Designing a minibinder for pyridoxamine 5'-phosphate oxidase

A leucine on a strand of pyridoxamine 5'-phosphate oxidase from Methanomicrobia offers a greasy foothold among charged and polar neighbours. This enzyme, possibly just one domain of it, is the target of a 72-residue minibinder. All structures and binding effects here are model predictions, not experimental findings.

Target: MHVVQWHQVIITVKELPKKVQDLFNDDQAVKVLATQAKNGMLHAVPLGSLRALAPNTLIFANILAKETHANMEETLKRGGWVSALAIKGGEAYQVRCKAKTYMTSGPAYDRMSEVLKARGMTAAGVWLLEPIEVINQSPGPNAGKPM

Starting binder: QNFLAGFFTKEDKERVTKRKRKALLKRMKAEGVTSEEDREVVRILERGNPNDEELDLILVAAMRFAPEDFFQ

In silico complex, binder last:
Amino acid sequence: MHVVQWHQVIITVKELPKKVQDLFNDDQAVKVLATQAKNGMLHAVPLGSLRALAPNTLIFANILAKETHANMEETLKRGGWVSALAIKGGEAYQVRCKAKTYMTSGPAYDRMSEVLKARGMTAAGVWLLEPIEVINQSPGPNAGKPM
Amino acid sequence: QNFLAGFFTKEDKERVTKRKRKALLKRMKAEGVTSEEDREVVRILERGNPNDEELDLILVAAMRFAPEDFFQ
């Protein structure tokens, strides 16, 4: 057992299992992000650009989601959580995340912007999320269990 | 398939200069790292001379820990 001696200033990242990364990166999967406003109101939106960039990182583009973006900024400021969900067929995975950073330039922004421009869309920026907890939501004996 | 493979361009990787890598290492140590991926990046940065796949990992860490240093 590894004891983290700096836990009061460090958030422990959960590295995503390969099958969770694969589902988030599958263009045929539905991807949803749930966020919370300052006043507590919940917001859920499908985000086609939501992907696993690395085992410790989810990424999505801010296109026209004003409420999601405002909720993300508030979450980053307060150190709160958001929830990402990927669904396809008999597989569903929920990832609870911290907001990590927002970028309006640089490599990740540029690469996402190229993809979106081909579809006639423009991103205002990109968000990075830090996975903290993974919950299996696939129907069956493992439903609701941490992974 | 690893989404990261092929996501960043050669030009993106060429911008990961020695000065930027030093700054990133300092930021990662100051904030503290809690994932094996980030611990691997720290090891790579301490060793120096990253290869192409290692530059992908460094770029992800750079955007998470020091994004302002990689803006143009």

Each mutant is made from and compared with the incumbent, the best design so far. Edited residues are the binder's, and the partners they contact are the target's.

1. In which direction do Leu4Phe and Glu36Asn shift predicted affinity? Downward, so the incumbent stays. In the binder's opening loop, Leu4 touches only the target's Leu53, while Phe also reaches Arg51 and Ala52. Asn36, in helix 3, keeps the backbone hydrogen bond to Glu15 and now rests against that residue. These added contacts do not explain the decline.

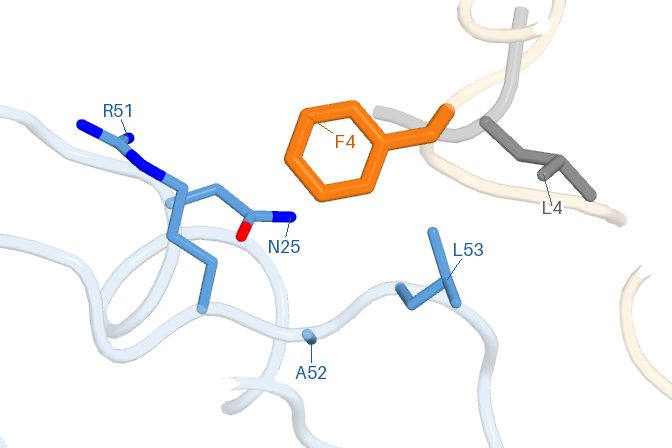
Leu4Phe near target Asn25, Arg51, Ala52 and Leu53, with the old side chain gray, the new one orange and target residues blue. Dashes in these pictures mark polar contacts in a single prediction; the text goes by what most predictions agree on, which may be fewer bonds.

2. Would Ser35Asp and Val60Leu make the binder better? Probably not; it looks far worse, with no reliable placement on the target. Loop residue Ser35 ordinarily hydrogen-bonds to Asn56 and lies against Val13 and Glu15, which might repel an aspartate. Val60, in helix 4, meets Leu53, where leucine might be too bulky. Either edit could be responsible.

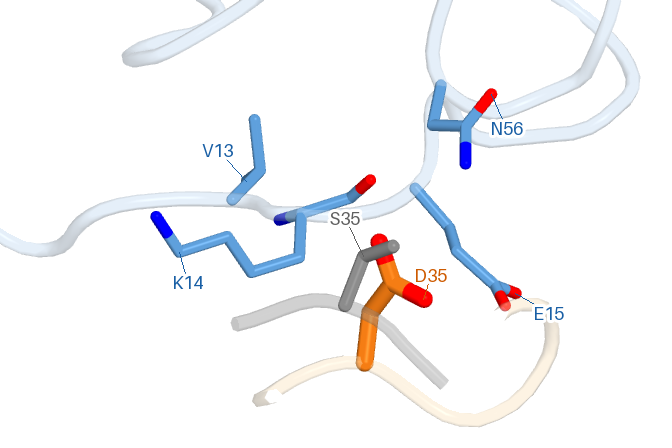
Ser35Asp beside target Val13, Lys14, Glu15 and Asn56.

3. Do Leu4Ala and Arg64Tyr reduce affinity? Yes, predicted affinity falls sharply, and the pose becomes uncertain. Alanine offers Leu53 less nonpolar surface. Arg64, in helix 4, hydrogen-bonds to Thr57 and forms a salt bridge with Glu130, a pairing that neutral tyrosine cannot supply.

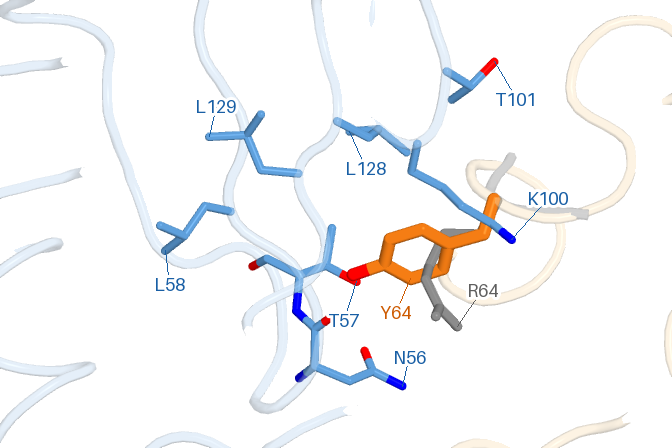
Arg64Tyr, laid onto the earlier design's pose, near target Asn56, Thr57, Lys100 and Leu128.

4. Which way do Gln1Phe and Thr34Leu move affinity? Likely far downward, with no dependable pose. Gln1 only grazes Lys18 and Asp22. Loop residue Thr34 rests on the target's Thr12 and hydrogen-bonds to the Val13 backbone, so losing its hydroxyl is one plausible cost.

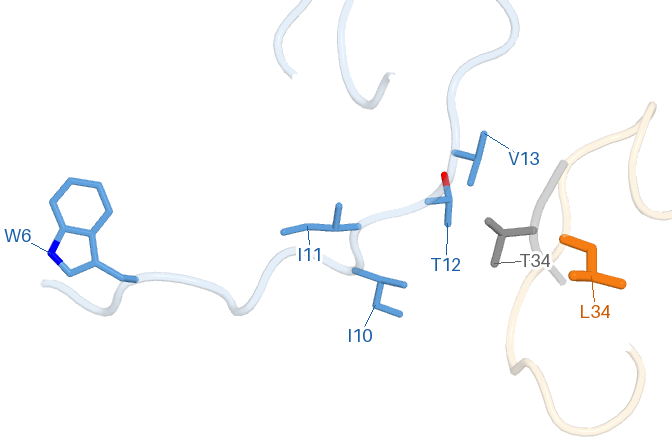
Thr34Leu near target Ile10, Ile11, Thr12 and Val13.

5. Would Asp12Glu and Thr34Ser improve the binder? Probably not; it looks worse. Ser34 preserves threonine's contacts. Glu12, in helix 1, still touches Pro107 and pairs with Arg111, but its longer side chain approaches the target's Asp110. That repulsion may outweigh new backbone hydrogen bonds elsewhere, though neither edit is tested alone.

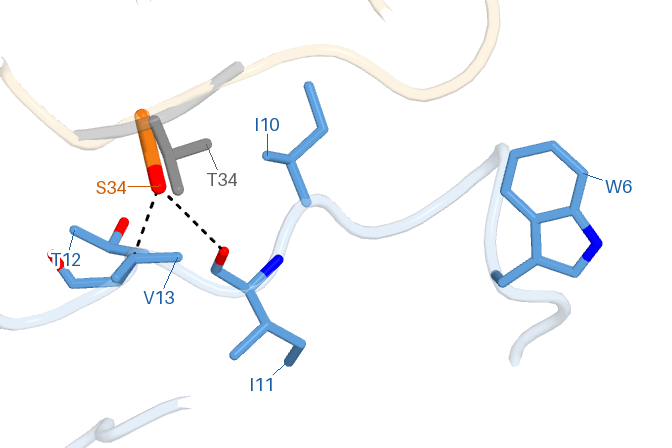
Thr34Ser near target Ile10, Ile11, Thr12 and Val13.

6. Do Arg64Ser and Phe71Tyr weaken binding? Yes, the predicted loss is large, and the binder finds no convincing position. Serine cannot replace arginine's reach or its charge pairing with Glu130. Phe71, in the binder's tail, lies against Met103 and Gly106, where an added hydroxyl may be hard to accommodate.

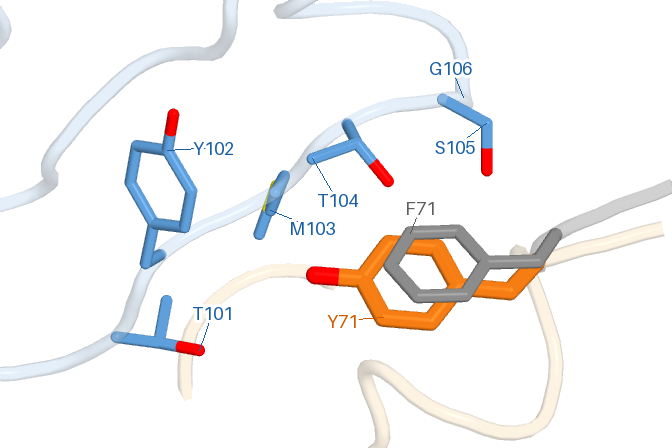
Phe71Tyr near target Thr101, Met103 and Gly106.

7. In which direction do Glu37Thr and Ala62Gly shift affinity? Likely far upward, and this mutant becomes the incumbent. Glu37, in helix 3, holds a negative charge near the target's Glu15. Threonine gives up contact with Pro55 but keeps the backbone hydrogen bond to Glu15 and adds a side-chain one. The binder's Ser35 now bonds to Glu15 too, and its Phe7 and Phe8 reach Met112 and Ala108, respectively. Position 62 has no steady contact either way, so trading repulsion for hydrogen bonding is the likelier, though unisolated, cause.

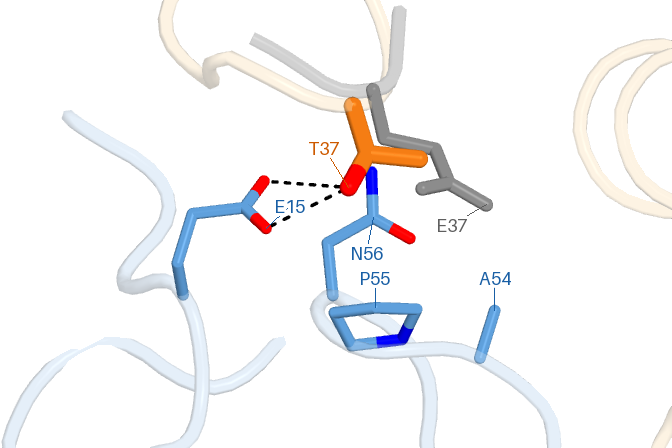
Glu37Thr beside target Glu15, Ala54, Pro55 and Asn56.

8. Would Phe7Trp make the binder better? Probably not; it looks worse. Phe7, in the opening loop, nestles against Leu53, Ala108, Arg111 and Met112. Tryptophan gains Ile59 and a backbone hydrogen bond to Arg111 but loses Met112. The binder's Phe3, Phe8 and Thr9 also lose contacts, suggesting that the larger ring unsettles the loop.

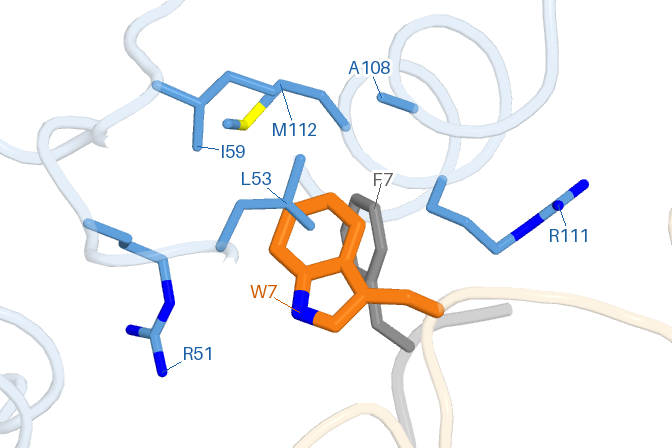
Phe7Trp among target Leu53, Ile59, Ala108, Arg111 and Met112.

9. Do Arg27Glu and Asp52Ser reduce affinity? No, predicted affinity rises, and both edits join the incumbent. Neither position, in helices 2 and 4 respectively, touches the target steadily before or after, so contacts do not explain the gain.

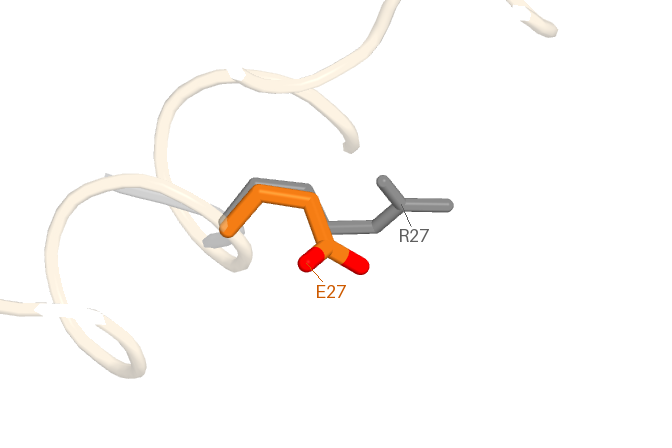
Arg27Glu, with no target residue close enough to be drawn.

10. Which way does Met63Ala move affinity? Likely upward, making this mutant the incumbent. Met63, in helix 4, touches Met103 and Ala108 and makes a backbone hydrogen bond to Thr101. Alanine keeps only Met103. Meanwhile the binder's Val60 and Arg64 give up packing against Thr57, with Val60 reaching Ala54 and Arg64 bonding to the Asn56 backbone. The smaller side chain may let the helix settle more comfortably.

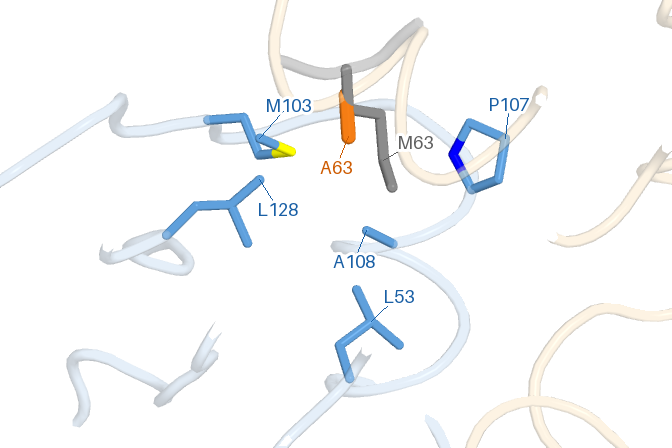
Met63Ala near target Leu53, Met103, Ala108 and Leu128.

11. Would Glu31Arg and Arg64Gln improve the binder? Probably not; it looks far worse. Glu31, in helix 2, forms a salt bridge with Lys100, whereas arginine finds no steady partner. Gln64 still bonds to Thr57 and touches Lys100 and Leu128, but loses Asn56 and Glu130. Losing both salt bridges plausibly drives the drop, and the binder's Thr34 also releases the Val13 backbone.

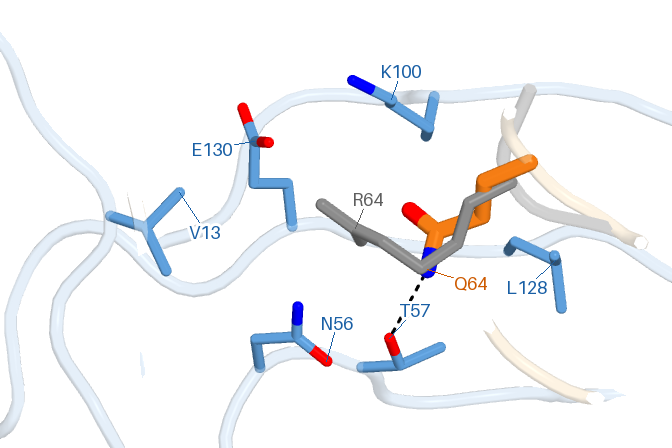
Arg64Gln near target Asn56, Thr57, Lys100, Leu128 and Glu130.

12. Do Glu36Gln and Arg64Gln weaken binding? Yes, binding is predicted to weaken. Gln36 preserves the contacts with Glu15, while Gln64 keeps only its bond to Thr57, which points to the missing arginine. The decline is milder than in mutant 11, perhaps because the binder's Glu31 remains.

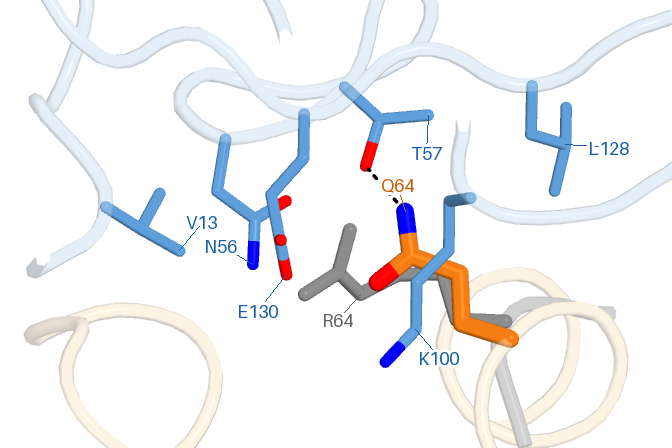
Arg64Gln near target Val13, Asn56, Thr57 and Glu130.

13. In which direction do Glu31Gln and Thr34Ile shift affinity? Likely downward. Neutral Gln31 merely brushes Lys100, so the salt bridge is gone. Isoleucine resembles threonine in shape but lacks the hydroxyl: it leans on the target's Thr12 without bonding to the Val13 backbone. Either loss could matter.

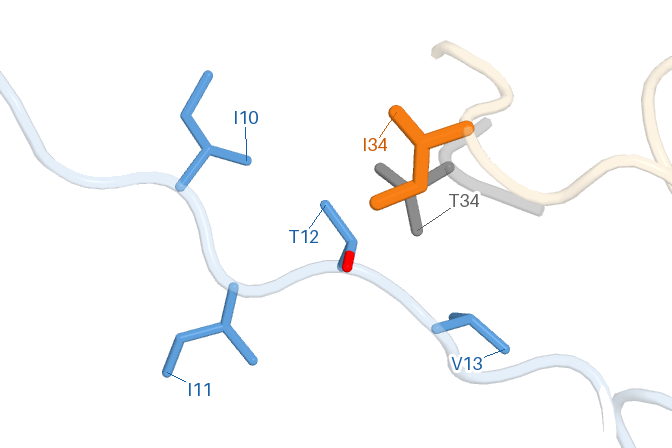
Thr34Ile near target Ile10, Ile11, Thr12 and Val13.

14. Would Gly32Asp and Arg64Leu make the binder better? Probably not; it looks far worse. Loop position 32 has no steady contact either way, although replacing glycine can strain a turn. Leu64 touches Lys100 and Leu128 but cannot make arginine's bonds to Asn56, Thr57 and Glu130. The binder's Glu31 and Thr34 lose their bonds too, suggesting that these polar contacts support one another.

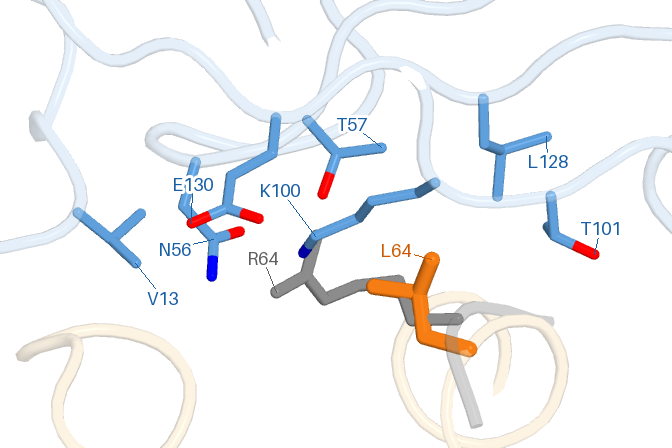
Arg64Leu near target Asn56, Thr57, Lys100, Leu128 and Glu130.

15. Does Phe8Trp reduce affinity? Yes, predicted affinity falls steeply. Both rings rest on Pro107 and Ala108, but with tryptophan the binder's Phe3 leaves Leu53, its Leu59 leaves Pro107 and its Phe71 leaves Gly106. The extra bulk seems to push neighbours off the surface.

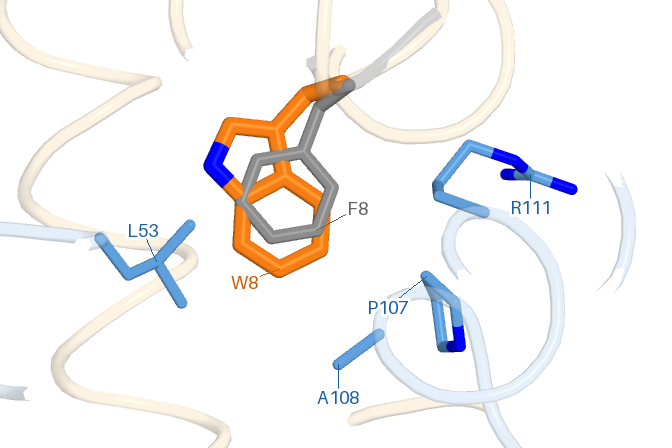
Phe8Trp near target Leu53, Pro107, Ala108 and Arg111.

16. Which way does Thr37Tyr move affinity? Likely far downward. Tyrosine spreads over Ala54, Pro55 and Asn56 and keeps the backbone bond to Glu15, but the side-chain bonds to Glu15 from binder positions 37 and 35 both vanish. A short, well-placed hydroxyl appears to be worth more here than broad coverage.

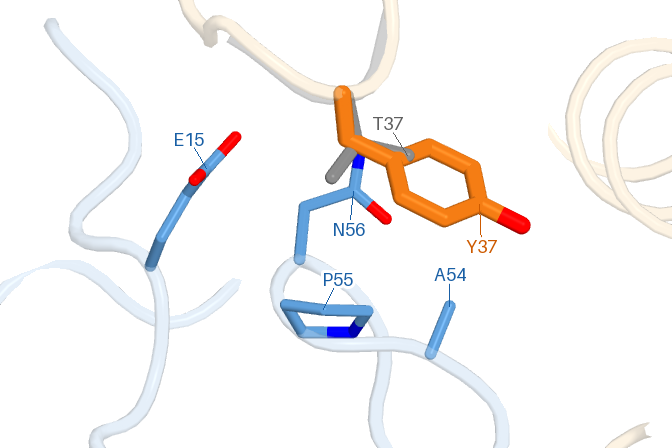
Thr37Tyr beside target Glu15, Ala54, Pro55 and Asn56.

17. Would Phe8Ala and Arg64Leu improve the binder? Probably not; it looks far worse. Ala8 loses steady contact with Pro107 and Ala108, and Leu64 again trades arginine's polar bonds for contact with Lys100 and Leu128. The binder's Phe7 gains Pro107 but loses Met112. Both edits plausibly contribute.

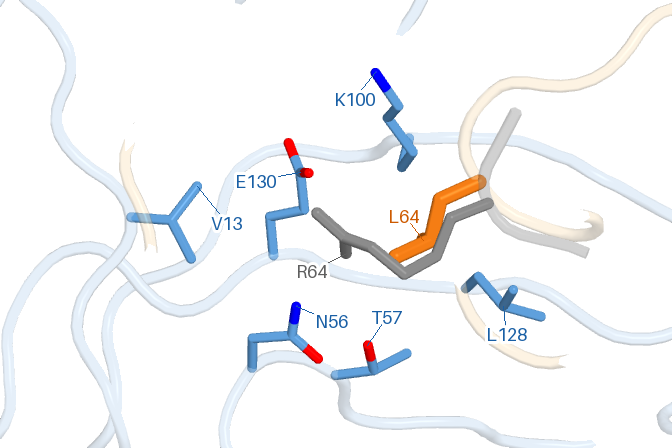
Arg64Leu near target Val13, Asn56, Thr57, Lys100 and Glu130.

The best design overall is mutant 10, which carries Arg27Glu, Glu37Thr, Asp52Ser, Ala62Gly and Met63Ala. It is predicted to bind far better than the starting binder, with a confidently modelled interface.

Final binder: QNFLAGFFTKEDKERVTKRKRKALLKEMKAEGVTSETDREVVRILERGNPNSEELDLILVAGARFAPEDFFQ

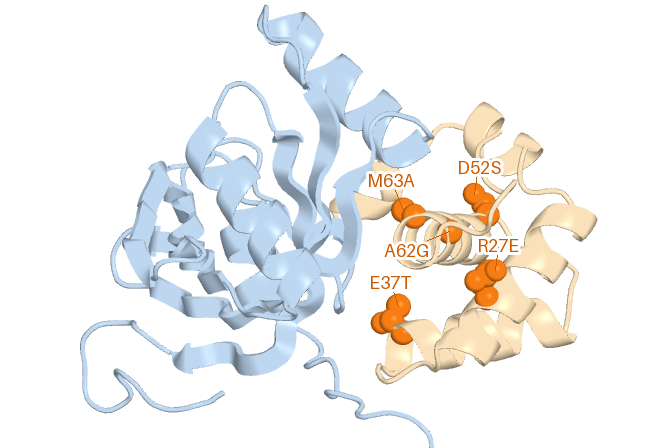
The final complex, with the target pale blue, the binder pale orange and the side chains that differ from the start as orange spheres.

On the target's nonpolar patch around Leu53, Pro107, Ala108 and Met112, the predictions favor the binder's Phe3, Leu4, Phe7, Phe8 and Val60. Tryptophan at binder position 7 or 8 appears too large, and beside the target's Met103, alanine at position 63 fares better than methionine.

Around that patch, they favor matched charges: binder Asp12 with target Arg111, binder Glu31 with target Lys100, and binder Arg64 with target Glu130. Every mutant lacking Arg64 fares worse, though each also carries another edit.

Along the target's Val13 and Glu15, they favor small hydroxyl side chains, namely the binder's Thr34, Ser35 and Thr37. They disfavor an acid or a large ring at position 37, and added bulk that costs neighbouring residues their contacts.